# Mutations in a nanobody designed against a DUF2442 domain-containing protein

The target was a DUF2442 domain-containing protein from *Lentzea albidocapillata*.

Target sequence: MTSAQETTNQPQQRRRIECKDALGRARTLEVFLNDEGRLCLSVPVGGSAQLDWFDVDVLSAYVDVLRRQMPGTGAW

Starting nanobody, numbered sequentially along the chain: QVQLVESGGGLVRTGGSLRLSCAASGSNSRIGMAKWYRQAPGLQREWIATIIREDDIIYASSVEGRFTGSRENEETVYLYLNNLEPEDTAVYYCEVSIRALRRRYWGQGTQVTVSS

Here is the predicted structure of the unmutated complex.
Amino acid sequence: MTSAQETTNQPQQRRRIECKDALGRARTLEVFLNDEGRLCLSVPVGGSAQLDWFDVDVLSAYVDVLRRQMPGTGAW
Amino acid sequence: QVQLVESGGGLVRTGGSLRLSCAASGSNSRIGMAKWYRQAPGLQREWIATIIREDDIIYASSVEGRFTGSRENEETVYLYLNNLEPEDTAVYYCEVSIRALRRRYWGQGTQVTVSS
């Protein structure tokens, strides 16, 4: 038995948002916490991620979740 | 143009389970993202879950592990309520975003009552 089901069913570790790049092509913006506890945005090639109103709502939901997982401190 | 109907509420005993559903109908009624809220009398509405995609569901800490969201299809989402406690008593609402219509819609709510 091949492991194809294992690779196709692996849990998603990064949260993904559909977007457009600067040329209007469909791309993905990824949001995650790195090993240092910093929130990271992996943007499309070219450095632009254009989001419509719906995708902004999705981004907001992801940021809210990840912010709760960031190392907490009162040092602002 | 879109009608949103919640159902599945009712009276259950402590430890019981219910399945709430939220179904959109009408033209261009594909649900993009759904949120579940609840509101007990005299309290503020509490966010409990956001269903972004079938494999991407976010829960409030107060219900994590007991409640499970899911999507049946593009027009229906569910919230499974397990191990219910009296403090879960509330009217449960869904809010859906419909991307094609650029609008958010609320249901009228479904009552969940958990007895001792």

All structures and binding outcomes reported here were predicted in silico, not measured.

## D55→E/Y59→N

The CDR2 double mutation D55→E/Y59→N was predicted to leave binding about the same. Binder position 55 made no stable target contact with either acidic side chain, and N59, like Y59, only grazed target R68. Binder W47 gained packing against that arginine without evident benefit, so the starting design remained the running best.

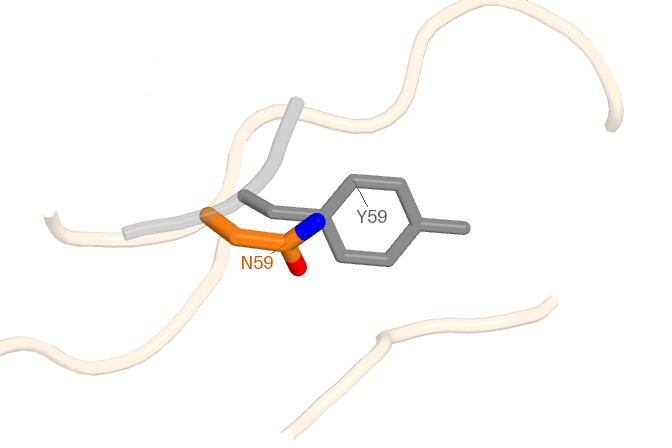
Close-up of Y59→N, with the old side chain in gray and the new in orange; target residues, blue in other close-ups, are too distant to be drawn. Throughout, dashed lines are the polar contacts of just the one model drawn; some don't hold up in repeat predictions, and the text doesn't count them.

## R102→G

With R102→G in CDR3, the modelled interface neither improved nor deteriorated. Glycine gave up most of the arginine's packing on target W53. Binder R99 picked up contact with W53, which may have offset this and other lost contacts. The mutation was not kept.

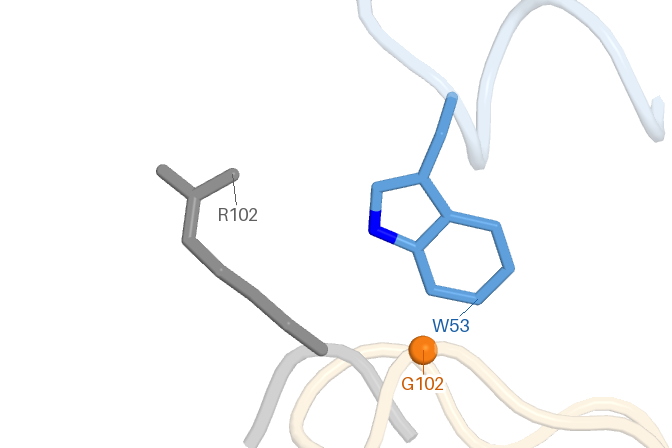
R102→G beside target W53.

## D56→F/I58→S

The mutant D56→F/I58→S was predicted to bind about as well as the running best and was set aside. Binder D56 had formed a salt bridge with target R15 and a hydrogen bond with target Y62, while binder I58 lay against target A61 and V65. In the mutant, F56 covered all four of these residues and S58 hydrogen-bonded to target D64. Binder D55 took over the bridge to R15. Positions 56 and 58 thus appeared to trade polar and hydrophobic roles.

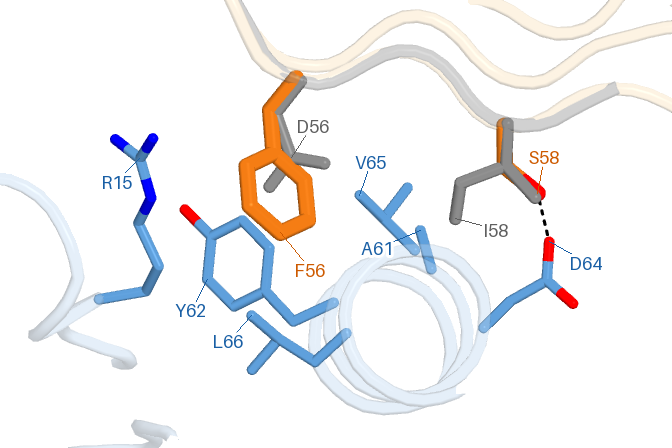
D56→F/I58→S, with the old binder superposed on the new pose, among target R15, A61, Y62, D64, V65 and L66.

## D55→K

The charge reversal D55→K had no appreciable effect on predicted binding. Neither side chain engaged the target steadily, which probably explained the indifference to charge. The running best kept its aspartate.

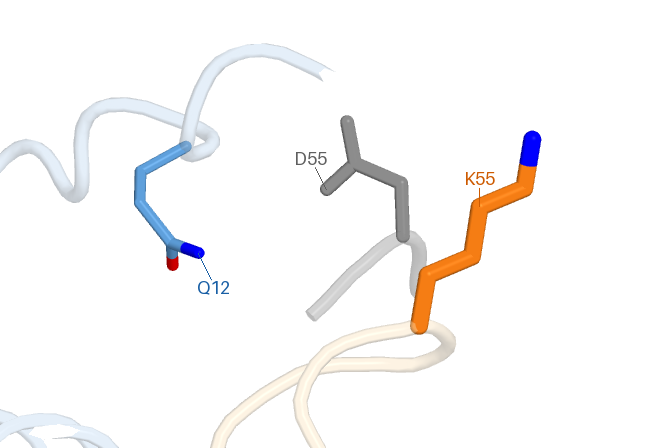
D55→K near target Q12.

## D55→I

D55→I left the modelled interface about as good as before. Where aspartate had made no lasting contact, isoleucine merely brushed target Q13, apparently burying too little hydrophobic surface to matter. It was not adopted.

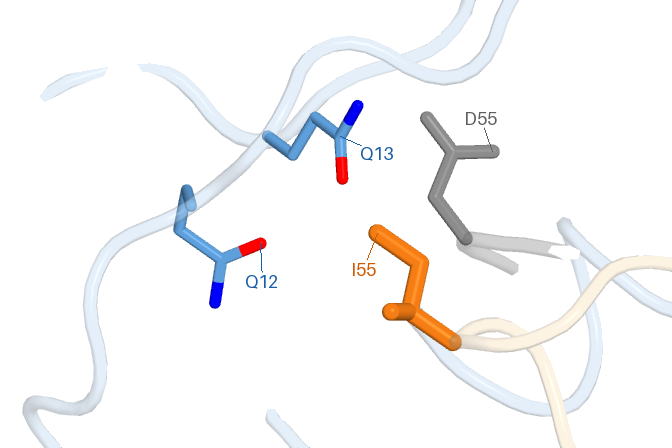
D55→I with target Q12 and Q13.

## D55→S/R99→K

Predicted binding held steady with D55→S/R99→K. Binder position 55 again lacked a stable partner. In CDR3, R99 had formed salt bridges with target D52 and D55, whereas K99 paired with target E18, and both rested on target F54. Binder R102 gained a bridge to target D52, suggesting an exchange of roughly equivalent ion pairs. Neither mutation was carried forward.

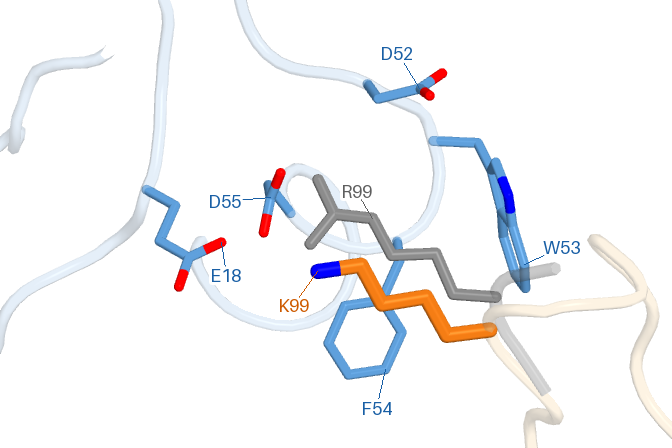
R99→K with target E18, D52, W53, F54 and D55.

## D56→Q/S97→D

The combination D56→Q/S97→D was predicted to impair binding and was discarded. Binder D56 had engaged target R15 and Y62, and binder S97 had lain against target F54. The mutant could not be placed reliably on the target, so its contacts were unknown. Glutamine removed a charge complementary to R15, and the new aspartate may have been repelled by target D57, but the two effects could not be separated.

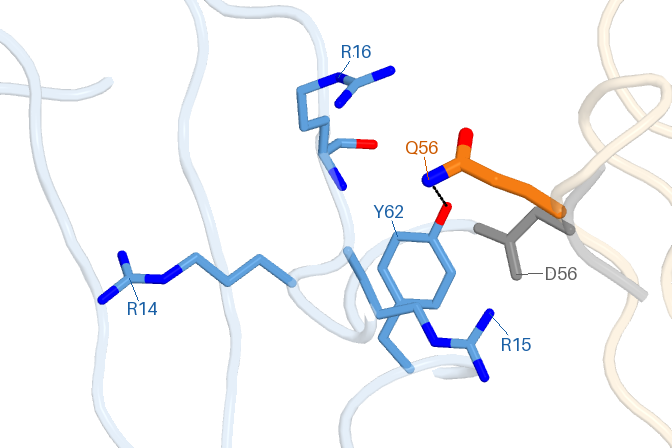
D56→Q with target R14, R15, R16 and Y62.

## D55→N

D55→N produced no clear change in predicted binding and was not retained. Asparagine, like aspartate, found no persistent partner on the target. Binder position 55 had now accepted acidic, basic, neutral polar and hydrophobic residues, as expected of a site at the margin of the interface.

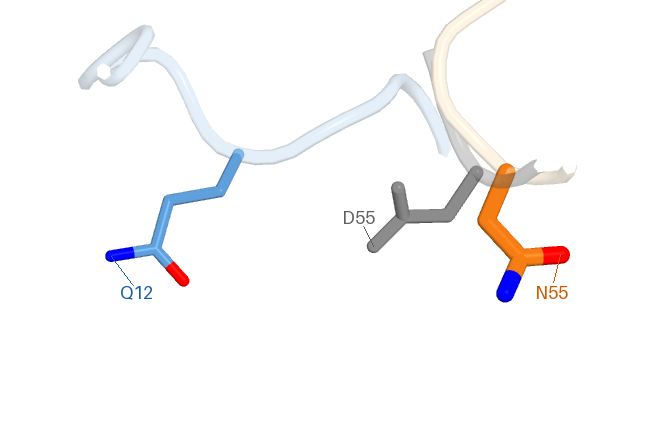
D55→N near target Q12.

## I58→F

The CDR2 mutation I58→F was predicted to boost binding. Isoleucine had contacted A61 and V65 on the target helix. Phenylalanine kept V65 and exchanged A61 for Y62 and the strand residue R15. The larger hydrophobic side chain probably filled the space between helix and strand more completely, offering a broad surface to the tyrosine ring and the arginine side chain. This mutant became the running best.

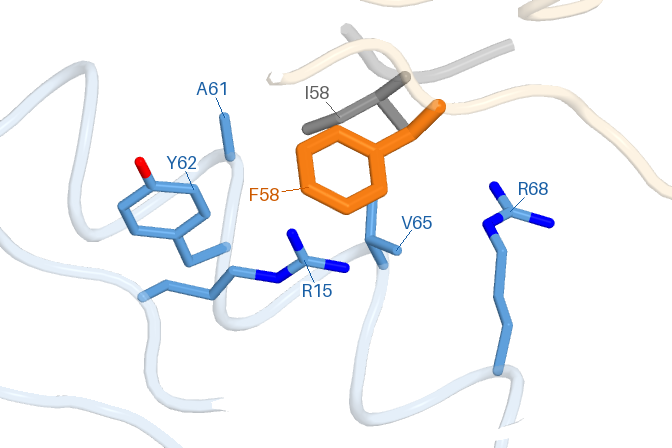
I58→F among target R15, A61, Y62, V65 and R68.

## F58→L

After F58→L, the modelled interface was comparable to that of the new running best. Leucine lost target R15 but retained Y62 and V65 and added A61, while binder Y59 and E64 gained contacts with target N9 and T8, respectively. An aromatic ring therefore seemed dispensable if a hydrophobic side chain still reached Y62, which isoleucine had not. F58 stayed in place.

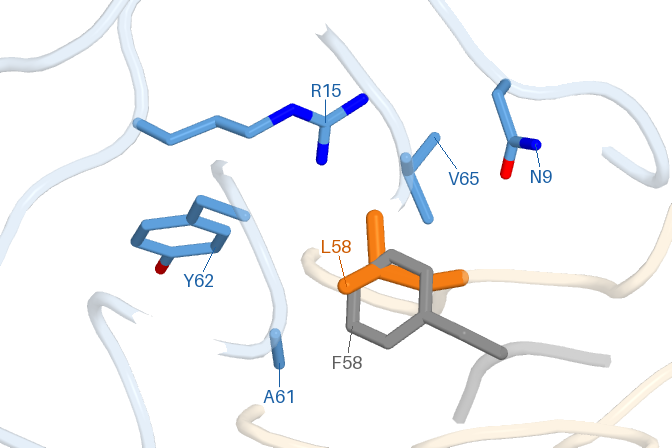
F58→L with target N9, R15, A61, Y62 and V65.

## K35→R

K35→R in CDR1 was predicted to improve binding and joined F58 in the running best. The contacts did not explain the gain. Lysine had only skimmed target A61, arginine made similarly marginal contact with target D57 and A61, and binder M33 lost its packing on target F54.

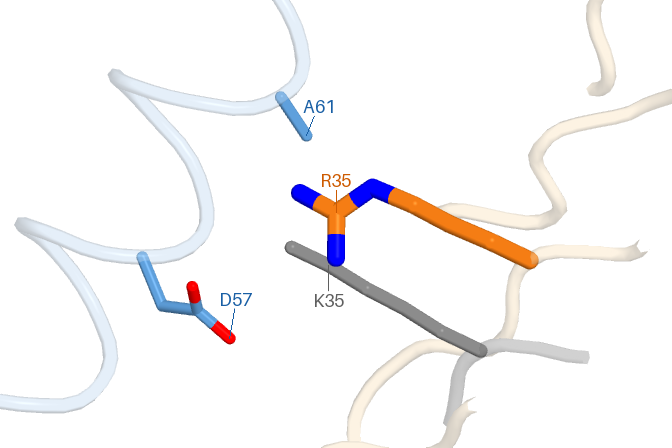
K35→R near target D57 and A61.

## I52→Y

The CDR2 mutant I52→Y was predicted to bind much like the running best. Isoleucine had rested on target A61 and Y62, whereas tyrosine met target F54, V58 and Y62 in a shifted pose. Binder M33 and S97 also reached F54, but binder W47 lost target V65. The extra bulk appeared to redistribute packing without a net gain, and I52 was retained.

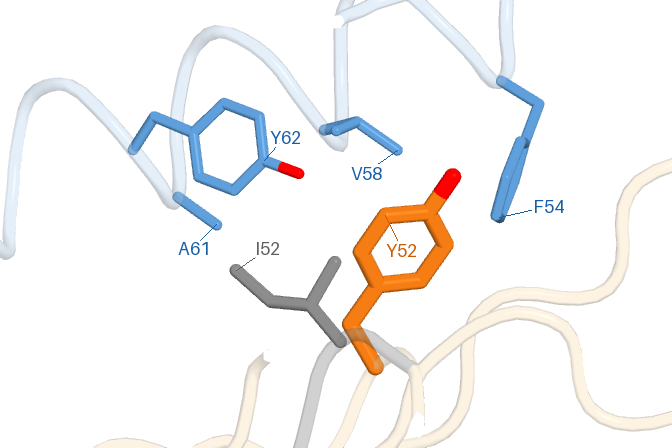
I52→Y with target F54, V58, A61 and Y62.

## R103→K

R103→K in CDR3 made little difference to predicted binding and was not kept. Both side chains were positively charged and made only glancing contact with target W53, so there was probably little to gain or lose.

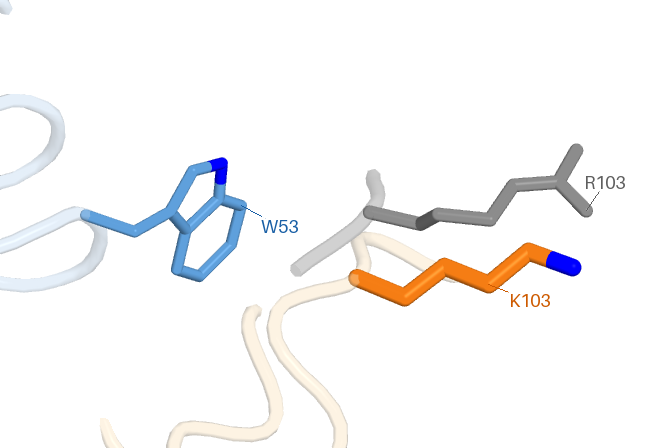
R103→K beside target W53.

## Y59→F

The modelled interface was no better or worse with Y59→F. In the running best, binder Y59 formed a backbone hydrogen bond with target N9, whereas F59 touched target T8 and N9 only lightly. Binder M33 and S97 gained packing on target F54. The tyrosine hydroxyl seemed inessential, but its removal offered no advantage and Y59 remained.

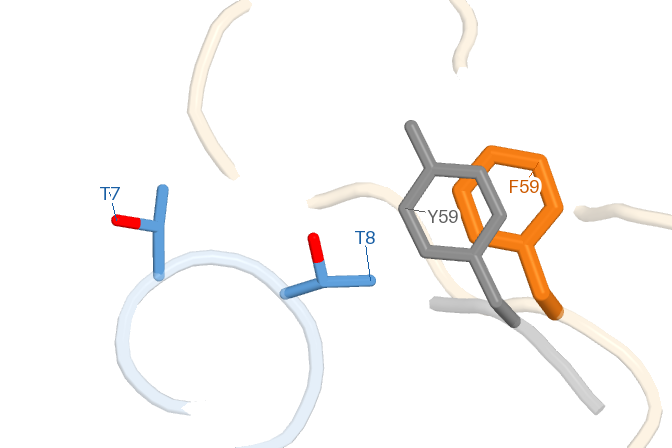
Y59→F with target T7 and T8.

## M33→W

With M33→W in CDR1, the modelled interface improved. Methionine had lain across target D57, V58 and A61. Tryptophan kept the packing on D57 and A61 and added a hydrogen bond to D57, which its indole NH can donate and a methionine side chain cannot. Binder R35 also formed a salt bridge with target D64, and binder E64 a hydrogen bond with target T8.

These gains apparently outweighed the loss of binder W47's contact with target V65 and of binder R99's bridges to target D52 and D55. W33 was carried forward with R35 and F58.

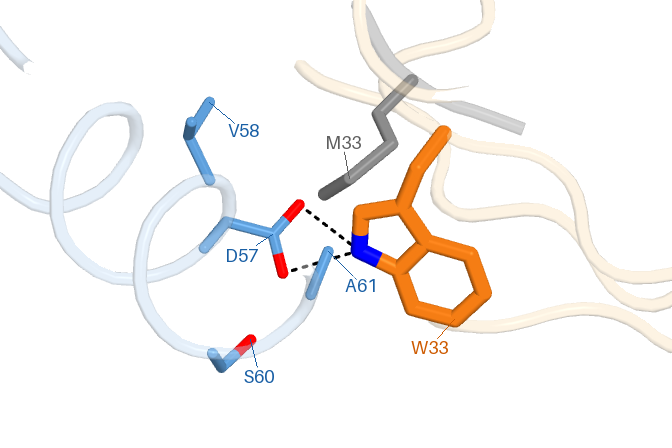
M33→W with target D57, V58, S60 and A61.

## I57→V/R104→H

The pair I57→V/R104→H was predicted to boost binding, and both mutations entered the running best. Binder position 57 in CDR2 remained on the fringe of target T8 and N9. In CDR3, R104 had scarcely reached target S60, whereas H104 hydrogen-bonded to target D57. Binder F58 additionally contacted target L66, and binder R35 lost its packing on target D64 while keeping the salt bridge. The histidine's bond was a plausible source of the gain, but neither mutation was tested alone.

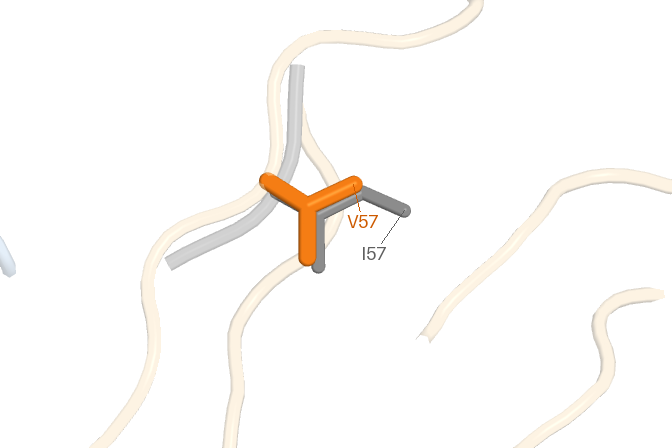
I57→V, with no target residue near enough to be drawn.

## I52→G

I52→G was predicted to diminish binding sharply and was rejected. Isoleucine had covered target A61 and Y62, and without it no reliable binding geometry emerged. Since tyrosine had been tolerated here, the position probably needed a substantial side chain against the helix. Glycine may also have made CDR2 more flexible.

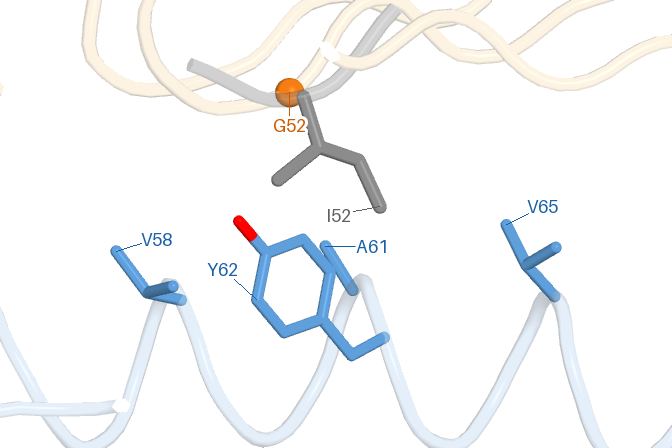
I52→G with target V58, A61, Y62 and V65.

## F58→T

The modelled interface deteriorated severely with F58→T. Phenylalanine had by now spanned target N9, R15, Y62, V65 and L66, of which threonine retained only V65. Neighbouring contacts also disappeared: binder R53 lost its hydrogen bond to the target R16 backbone, and binder D56 and Y59 no longer packed against target Y62 and T8, respectively.

A small polar residue probably left this hydrophobic patch unfilled. Serine had been tolerated at position 58 earlier, but in a mutant where binder F56 covered much of the same surface. The running best kept F58.

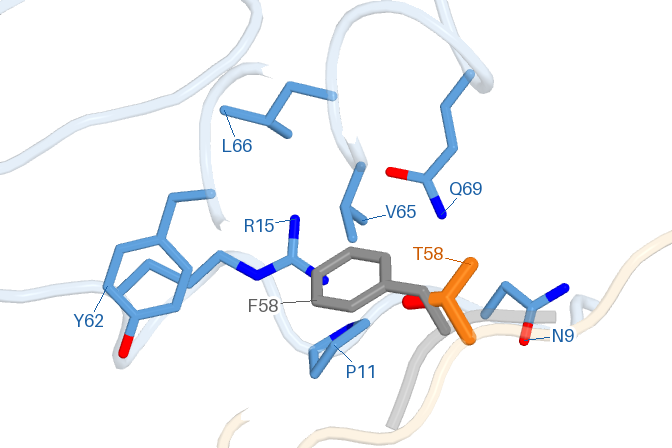
F58→T among target N9, P11, R15, Y62, V65, L66 and Q69.

## S97→R

S97→R in CDR3 was predicted to impair binding and was not adopted. In the running best, serine hydrogen-bonded to target D57. Arginine packed against the same aspartate and formed a salt bridge with it, but binder W33 lost its own hydrogen bond to D57. The long side chain probably crowded a site better served by several well-placed donors, despite its complementary charge.

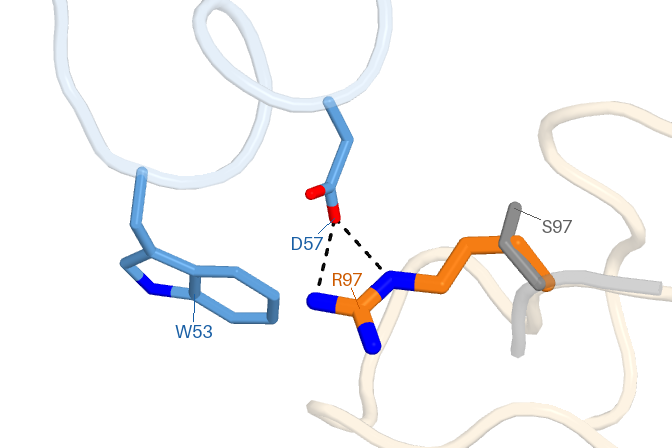
S97→R with target W53 and D57.

## The M33→W/K35→R/I57→V/I58→F/R104→H design

The best design overall carried M33→W/K35→R/I57→V/I58→F/R104→H. It was predicted to bind far better than the starting nanobody, and its interface was modelled with confidence.

Final sequence: QVQLVESGGGLVRTGGSLRLSCAASGSNSRIGWARWYRQAPGLQREWIATIIREDDVFYASSVEGRFTGSRENEETVYLYLNNLEPEDTAVYYCEVSIRALRRHYWGQGTQVTVSS

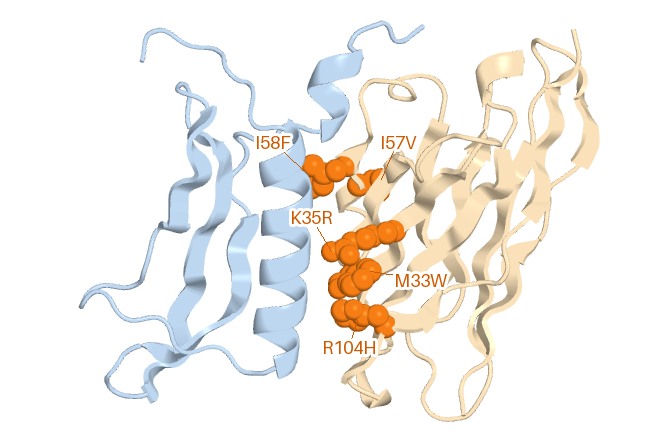
The whole final complex, with the target in pale blue, the binder in pale orange and the side chains that differ from the start as orange spheres.

## What the predictions favored

The predictions favored hydrophobic coverage of the target helix around A61, Y62, V65 and L66, supplied mainly by binder positions 52 and 58. Isoleucine or tyrosine served at 52, and phenylalanine or leucine at 58. Polar contacts bordered this core in the final model: binder D56 engaged target R15 and Y62, binder R53 the target R16 backbone, and binder Y59 and E64 target N9 and T8.

They also favored hydrogen-bonding partners around target D57, provided by tryptophan at binder position 33, a small serine at 97 and histidine at 104, although the histidine was assessed only together with V57. Arginine was preferred to lysine at binder position 35 and ultimately paired with target D64. The substitutions tried at binder positions 55, 59, 99, 102 and 103 made little difference.

The predictions argued most strongly against removing the side chain at binder position 52 or making 58 small and polar without compensating hydrophobic bulk. They also disfavored arginine at 97 and the D56→Q/S97→D combination. Overall, predicted binding appeared to depend more on filling the patch around target Y62 and preserving the hydrogen bonds to target D57 than on adding salt bridges.